# Reshaping a nanobody against a rust fungus hydrophobin

A phenylalanine on a strand near the target's C terminus formed the landmark of this binding site, offering both an aromatic ring and a backbone open to hydrogen bonding. The target was a hydrophobin from Puccinia graminis f. sp. tritici, or possibly one domain of it, and the binder was a nanobody. All structures and binding effects were computed, not measured.

Target sequence: MQLYQSNLLAVMMVLVGITSAKFPCPGEKSYGGCGVEDKNGGRATMIMTPAYSSSRGSFTCAKIKVNNEYSKVAACCVPTAMDKLDPAIGGKRLAMGDYHNMCNFVSDVANPPQ

Starting nanobody: QVQLVETGGGLVQAGGSLRLSCVASGGTFRLAEVGWFRQAPGKERDFVAGINSSGSSTYYQDSVKGRFTISRDNAKNTVYLQMNSLKPEDTAVYYCKASMQPRSNYFTAIVVWGRGTLVTVSS

The two are predicted to dock like this:
């Protein structure tokens, strides 16, 4: 496991057992996205927001919040999955069928302690 | 190579039940997120049900909620779709779509579609 160097030593102290994972999106679904599930009202939705992109075309969801929660899902998506964000929740609410059609799951995202 | 195979389709009378299985072959990948889709003749492929990597969250299209149950057995690298109270409008080819993670690296995935299994519900 490689520790990710930064300008701040304090970052190393927070993430015991958590890595700042980066993921590529090499296929047609080329936009990295970060999501949280929302099951309010008995119908599940996925709220998606763009991942941070790095200089090498990789993405990360580390420390990204969506709907006031740290993201839990990293995925590779078509751009329309995340193109009209609702500022009240910091993402685009997708029906789960649309999420499954528009995005390919990559990994779960580790949550920092609250 | 990784393949995804659906089994359990067939002909059943309305009101009957079937259990579909989606099984990943090969020992180097695990099933992560899985969705079931179906395609009736002349229609687009529609989402039916989904399950997250751990199995802690499941999701259903409204027309199947209460009748279909998705579940997983990670030790067998398998996802199931239990279909109860089947109706003629459930007739379709059923496909599973899976994100597959290398067992050595949970930060990457590939996406695989199964070949499909036909379900016919007669009146």
């Amino acid at each position: 496991m490689q520790l990710y160097q930064s300008n701040l030593l304090a970052v190393m102290m927070v993430l015991v057992g958590i890595t700042s994972a980066k993921f590529p999106c090499p296929g047609e679904k080329s936009y990295g996205g970060c999501g949280v599930e929302d099951k309010n009202g008995g119908r599940a939705t996925m709220i998606m927001t763009p991942a941070y992109s790095s200089s090498r075309g990789s993405f990360t969801c580390a420390k990204i919040k969506v709907n006031n929660e740290y993201s839990k899902v990293a995925a590779c998506c078509v751009p329309t999955a995340m193109d009209k964000l609702d500022p009240a929740i910091g993402g685009k609410r997708l029906a789960m069928g649309d999420y499954h059609n528009m995005c390919n799951f990559v990994s779960d995202v580790a949550n920092p302690p609250q | 190579q990784v393949q995804l195979v659906e089994t359990g389709g067939g002909l059943v009378q309305a009101g009957g039940s079937l259990r579909l299985s989606c099984v990943a072959s090969g020992g180097t990948f695990r099933l992560a997120e899985v969705g079931w889709f179906r395609q009736a003749p002349g229609k687009e492929r529609d989402f039916v049900a989904g399950i997250n990597s751990s199995g802690s969250s499941t999701y259903y299209q409204d027309s199947v909620k209460g009748r279909f149950t998705i579940s997983r057995d990670n030790a067998k690298n398998t996802v199931y779709l239990q279909m109860n109270s089947l109706k003629p409008e459930d007739t379709a080819v059923y496909y599973c779509k899976a994100s597959m993670q290398p067992r050595s690296n949970y930060f990457t995935a590939i996406v695989v579609w199964g070949r499909g299994t036909l379900v016919t519900v007669s009146s």

Numbering ran sequentially along each chain, without an antibody scheme. In the starting model, binder A32, E33 and S99 gathered around target F105, while framework residues F37 and F47 lay against target H100. Binder S57 and Y59 hydrogen-bonded to target E37. Each mutant was made from the best design so far, called the parent.

## 1. Y59S + S99R

The Y59S + S99R mutant was a far poorer predicted binder than the parent. Y59 in CDR2 had rested against target E37, A44 and M96, and S99 in CDR3 had hydrogen-bonded to the backbone of target F105. The mutant had no reliable pose, perhaps because serine lacked tyrosine's reach or arginine crowded the strand.

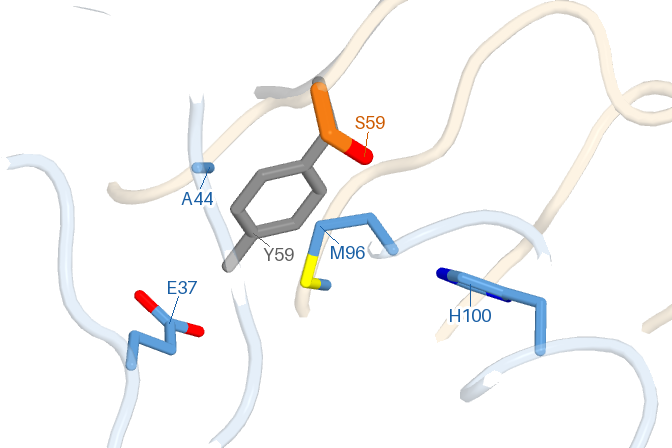
Y59S laid onto the parent's pose near target E37, A44, M96 and H100, with the old side chain gray, the new one orange and target residues blue. The close-ups each come from a single predicted structure, whose polar contacts are dashed; a bond that most other predictions lack is treated as absent in the text.

## 2. N52G + A109S

N52G + A109S was predicted to be severely damaging. N52 in CDR2 had only grazed target E37, whereas A109 in CDR3 had sat against target V106. No dependable complex emerged. Glycine may have loosened its loop, or serine may have suited the nonpolar valine poorly.

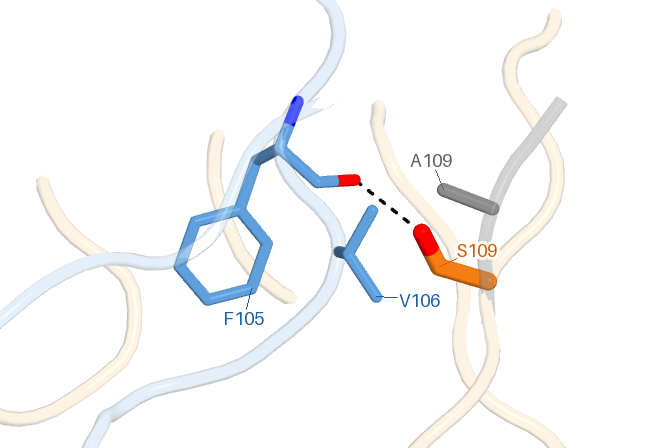
A109S beside target F105 and V106.

## 3. G50D + F107Y

G50D + F107Y greatly underperformed in silico. G50 in CDR2 had lain just within reach of target H100, and F107 in CDR3 had leaned on target A21. A carboxylate may have been hard to accommodate in glycine's place, but the pose was too uncertain to show this.

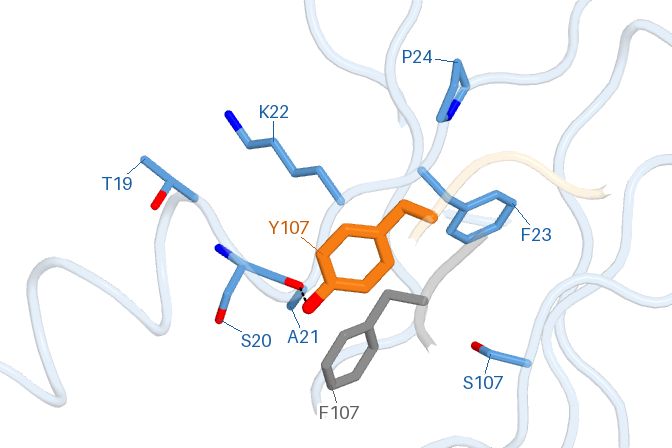
F107Y near target residues T19 to P24 and S107.

## 4. Y59E + A109F

Combining Y59E + A109F gave a much poorer predicted binder, with no convincing placement on the target. Glutamate replaced a hydrogen-bond donor to target E37 with a like charge, and phenylalanine added bulk where alanine had met target V106. Either repulsion or crowding could have been responsible.

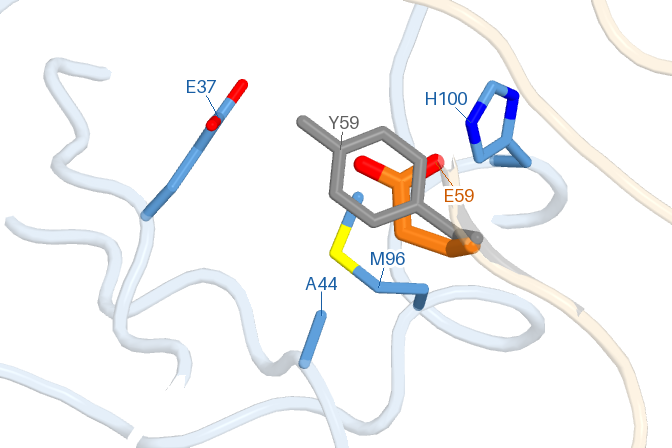
Y59E laid onto the parent's pose, with target E37, A44, M96 and H100.

## 5. T58Y + Y106S

T58Y + Y106S was predicted to be tolerated, without advantage, and the parent was retained. Position 58 in CDR2 made no persistent target contact with either side chain. In CDR3, Y106 had brushed target V106 and S107, and serine brushed only the latter. Both positions therefore seemed peripheral, and a new hydrogen bond from binder S53 to target D108 brought no net gain.

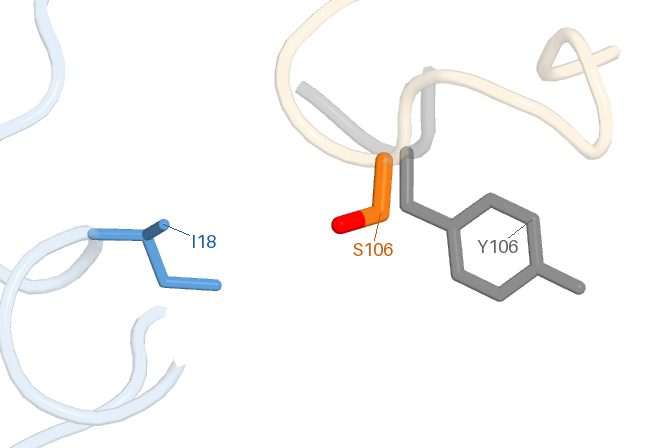
Y106S with target I18.

## 6. Y59K + F107L

In silico, Y59K + F107L underperformed by a wide margin. Lysine might have been expected to pair with target E37, yet no trustworthy pose resulted. The mutations removed two aromatic rings, one against target M96 and one against target A21, suggesting that complementary charge could not make up for lost packing.

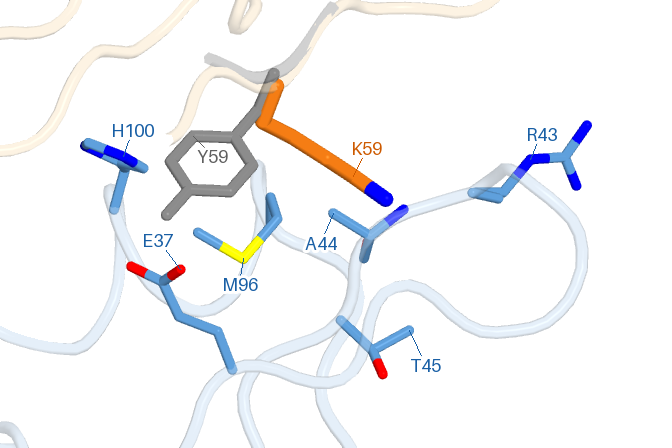
Y59K laid onto the parent's pose, with target E37, R43, M96 and neighbors.

## 7. V34I + T58V

V34I + T58V produced a poorer predicted binder. Position 34 in CDR1 lost its marginal contact with target H100, and position 58 still had no lasting partner. The pose shifted: binder D46 and the F47 backbone gained hydrogen bonds to target N101, as did binder S53 to target D108. However, binder A32 left target F105 and binder E33 left target Y99. The larger isoleucine may have disturbed these CDR1 neighbors.

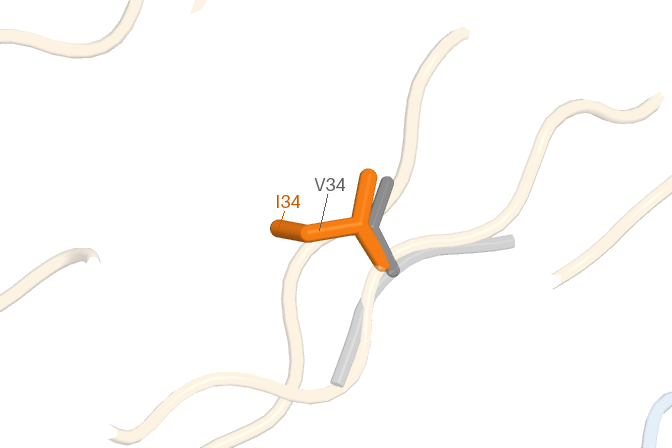
V34I, with the parent laid onto the new pose and no target residue close enough to draw.

## 8. Y59S + K97R

The prediction for Y59S + K97R was one of severe damage, and the binding mode was left unresolved. K97 in CDR3 had hydrogen-bonded to target N104 and the backbones of target H100 and C103, despite the nearby positive charge of target K29. Arginine's broader tip may have fitted poorly, although losing Y59 could have sufficed.

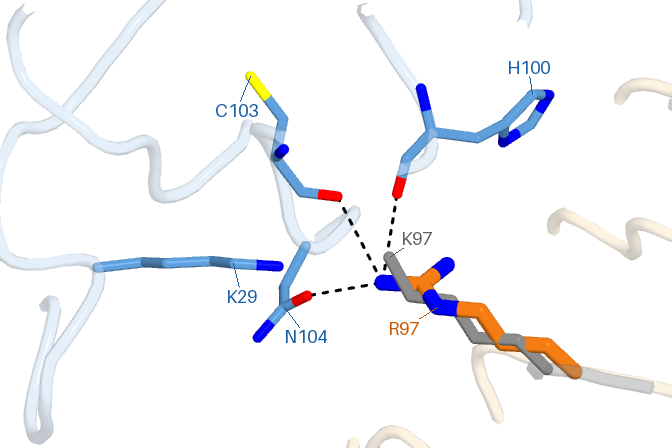
K97R among target K29, H100, C103 and N104.

## 9. S57I + S99L

S57I + S99L was a far poorer predicted binder and could not be placed with confidence. S57 in CDR2 had hydrogen-bonded to target E37, and S99 to the backbone of target F105. Both replacements exchanged a small hydroxyl-bearing side chain for a branched hydrocarbon, probably a poor match for such polar partners.

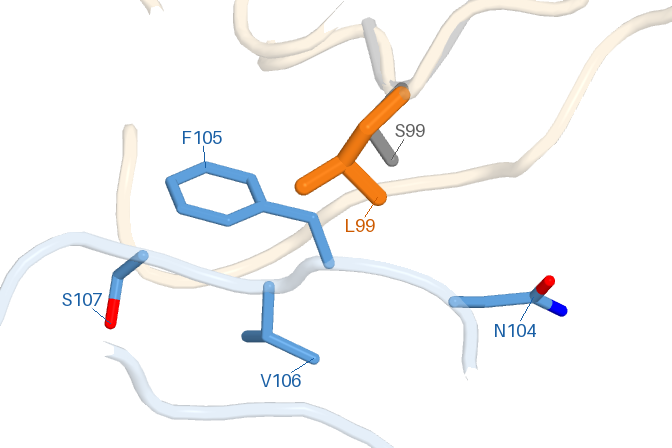
S99L laid onto the parent's pose, beside target N104 to S107.

## 10. E33Y + Y59R

The E33Y + Y59R mutant underperformed badly in silico, yielding no credible complex. E33 in CDR1 had hydrogen-bonded to target Y99 and nestled against target Y99, H100 and F105. Tyrosine may have been too bulky there, and arginine may have been unable to reproduce the flat packing of binder Y59.

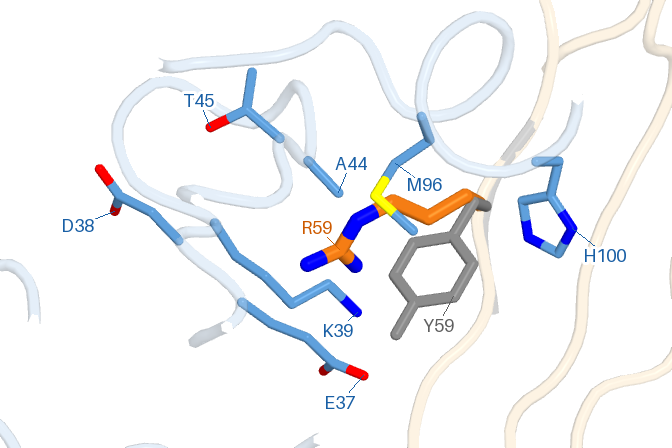
Y59R laid onto the parent's pose, with target E37, K39, M96 and neighbors.

## 11. S57N + Y106Q

S57N + Y106Q was predicted to be damaging. Binder N57 packed and hydrogen-bonded with both target E37 and K39, where serine had engaged only E37. Binder Q106 kept a faint contact with target S107 but lost that with target V106. These contacts did not explain the decline.

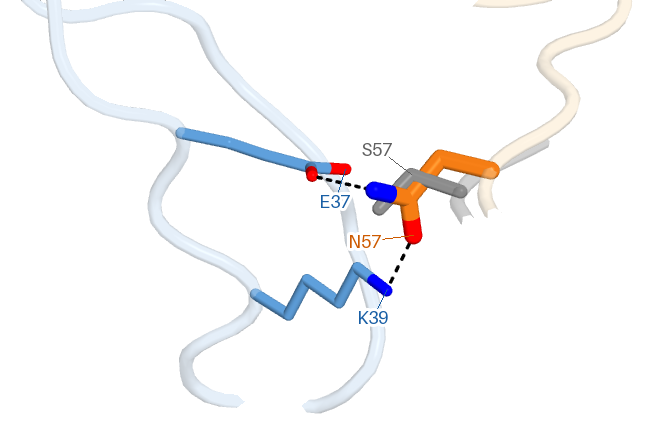
S57N with target E37 and K39.

## 12. R103F + F107Y

R103F + F107Y outperformed the parent in silico and replaced it. Position 103 in CDR3 had no stable target contact before or after. Binder Y107 preserved the aromatic contact with target A21 and also reached target S107. That may have helped, although an indirect effect of F103 could not be excluded. In hindsight, G50D was the likelier culprit in mutant 3.

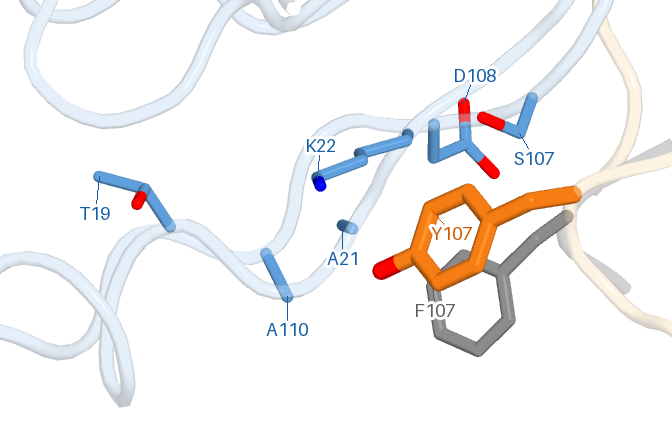
F107Y near target T19, A21, K22, S107, D108 and A110.

## 13. F29W + N52R

Adding F29W + N52R to the new parent gave a poorer predicted binder. Position 29 in CDR1 stayed out of steady contact. Whereas N52 had scarcely reached target E37, arginine formed salt bridges with target E37 and D108 and lay against target V73 and F105. This apparently favorable chemistry left the outcome unexplained.

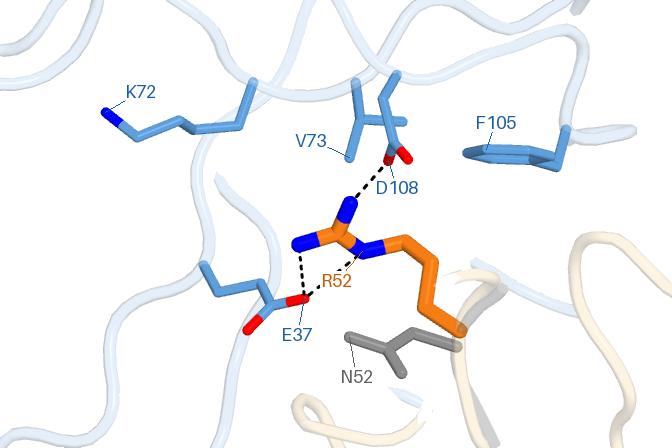
N52R among target E37, K72, V73, F105 and D108.

## 14. F29W + I110L

F29W + I110L roughly matched the parent in silico and was not carried forward. Neither position 29 nor position 110 in CDR3 engaged the target consistently, before or after. Both mutations conserved side-chain character, which probably made them easy to accommodate.

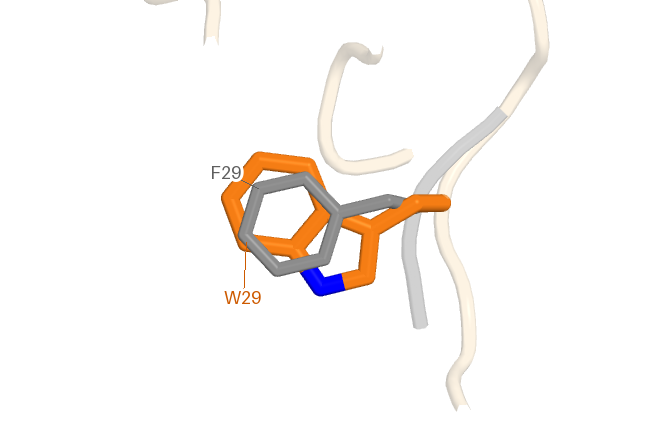
F29W, with no target residue close enough to draw.

## 15. S57M + S99D

S57M + S99D was predicted to be highly damaging, and no reliable pose remained. In this parent, binder S57 had hydrogen-bonded to target E37 and K39, and binder S99 to the backbone of target F105. Neither replacement had a hydroxyl to offer. As in mutant 9, at least one serine appeared important, but their contributions could not be separated.

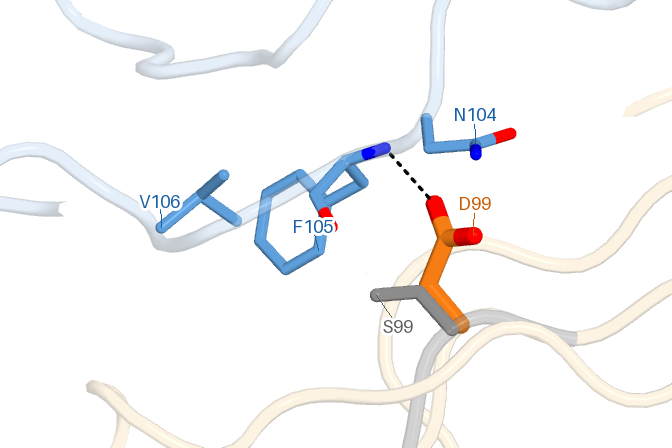
S99D beside target N104, F105 and V106.

## 16. N52R + S53W

N52R + S53W was a far better predicted binder and became the parent. R52 exchanged asparagine's glancing contact with target E37 for packing against target F105 and a salt bridge to target D108. Its CDR2 neighbor S53 had skimmed those two residues, but tryptophan made no sustained contact.

The pose shifted as well. Binder E33 moved its hydrogen bond from target Y99 to H100 and stopped packing against either, while binder D46 and the F47 backbone bonded to target N101. Because N52R had also appeared in the poorer mutant 13, its value seemed to depend on context. W53 may have reshaped the loop in a way that suited the arginine.

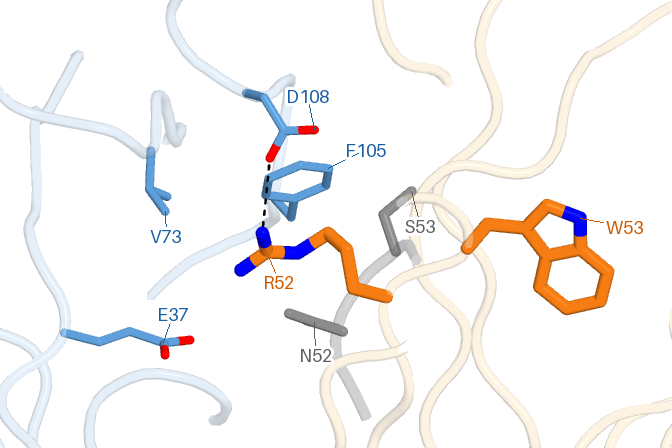
N52R + S53W with target E37, V73, F105 and D108.

## The resulting design

The best design was mutant 16, which carried N52R + S53W + R103F + F107Y and greatly outperformed the starting nanobody in silico, with a confidently modelled interface.

Final nanobody: QVQLVETGGGLVQAGGSLRLSCVASGGTFRLAEVGWFRQAPGKERDFVAGIRWSGSSTYYQDSVKGRFTISRDNAKNTVYLQMNSLKPEDTAVYYCKASMQPFSNYYTAIVVWGRGTLVTVSS

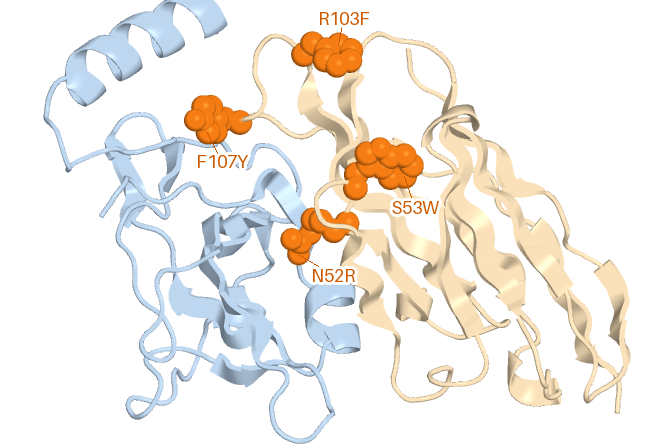
The whole final complex, with the target pale blue, the binder pale orange and side chains that differ from the start as orange spheres.

## What the predictions favored

The predictions favored a binder that followed the target strand around F105 with hydrogen bonds and compact side chains. Binder K97 bonded to target N104, binder S99 and Q101 bonded to the strand's backbone, and binder A109 and V111 packed alongside. Binder A32, E33 and R52 covered target F105, with the arginine, favored in the company of W53, also pairing with target D108.

Aromatic side chains carried much of the remaining interface: binder F37 and F47 on target H100, binder Y107 on target A21, and binder Y59, which combined packing on target M96 and H100 with a hydrogen bond to target E37. The acidic framework residues D46 and D62 met target N101 and R43, respectively.

The predictions disfavored every mutant that replaced binder Y59, enlarged S99 or altered S57 or A109, although each carried a second mutation that may have shared the blame. Additional modelled contacts alone did not guarantee a better predicted binder.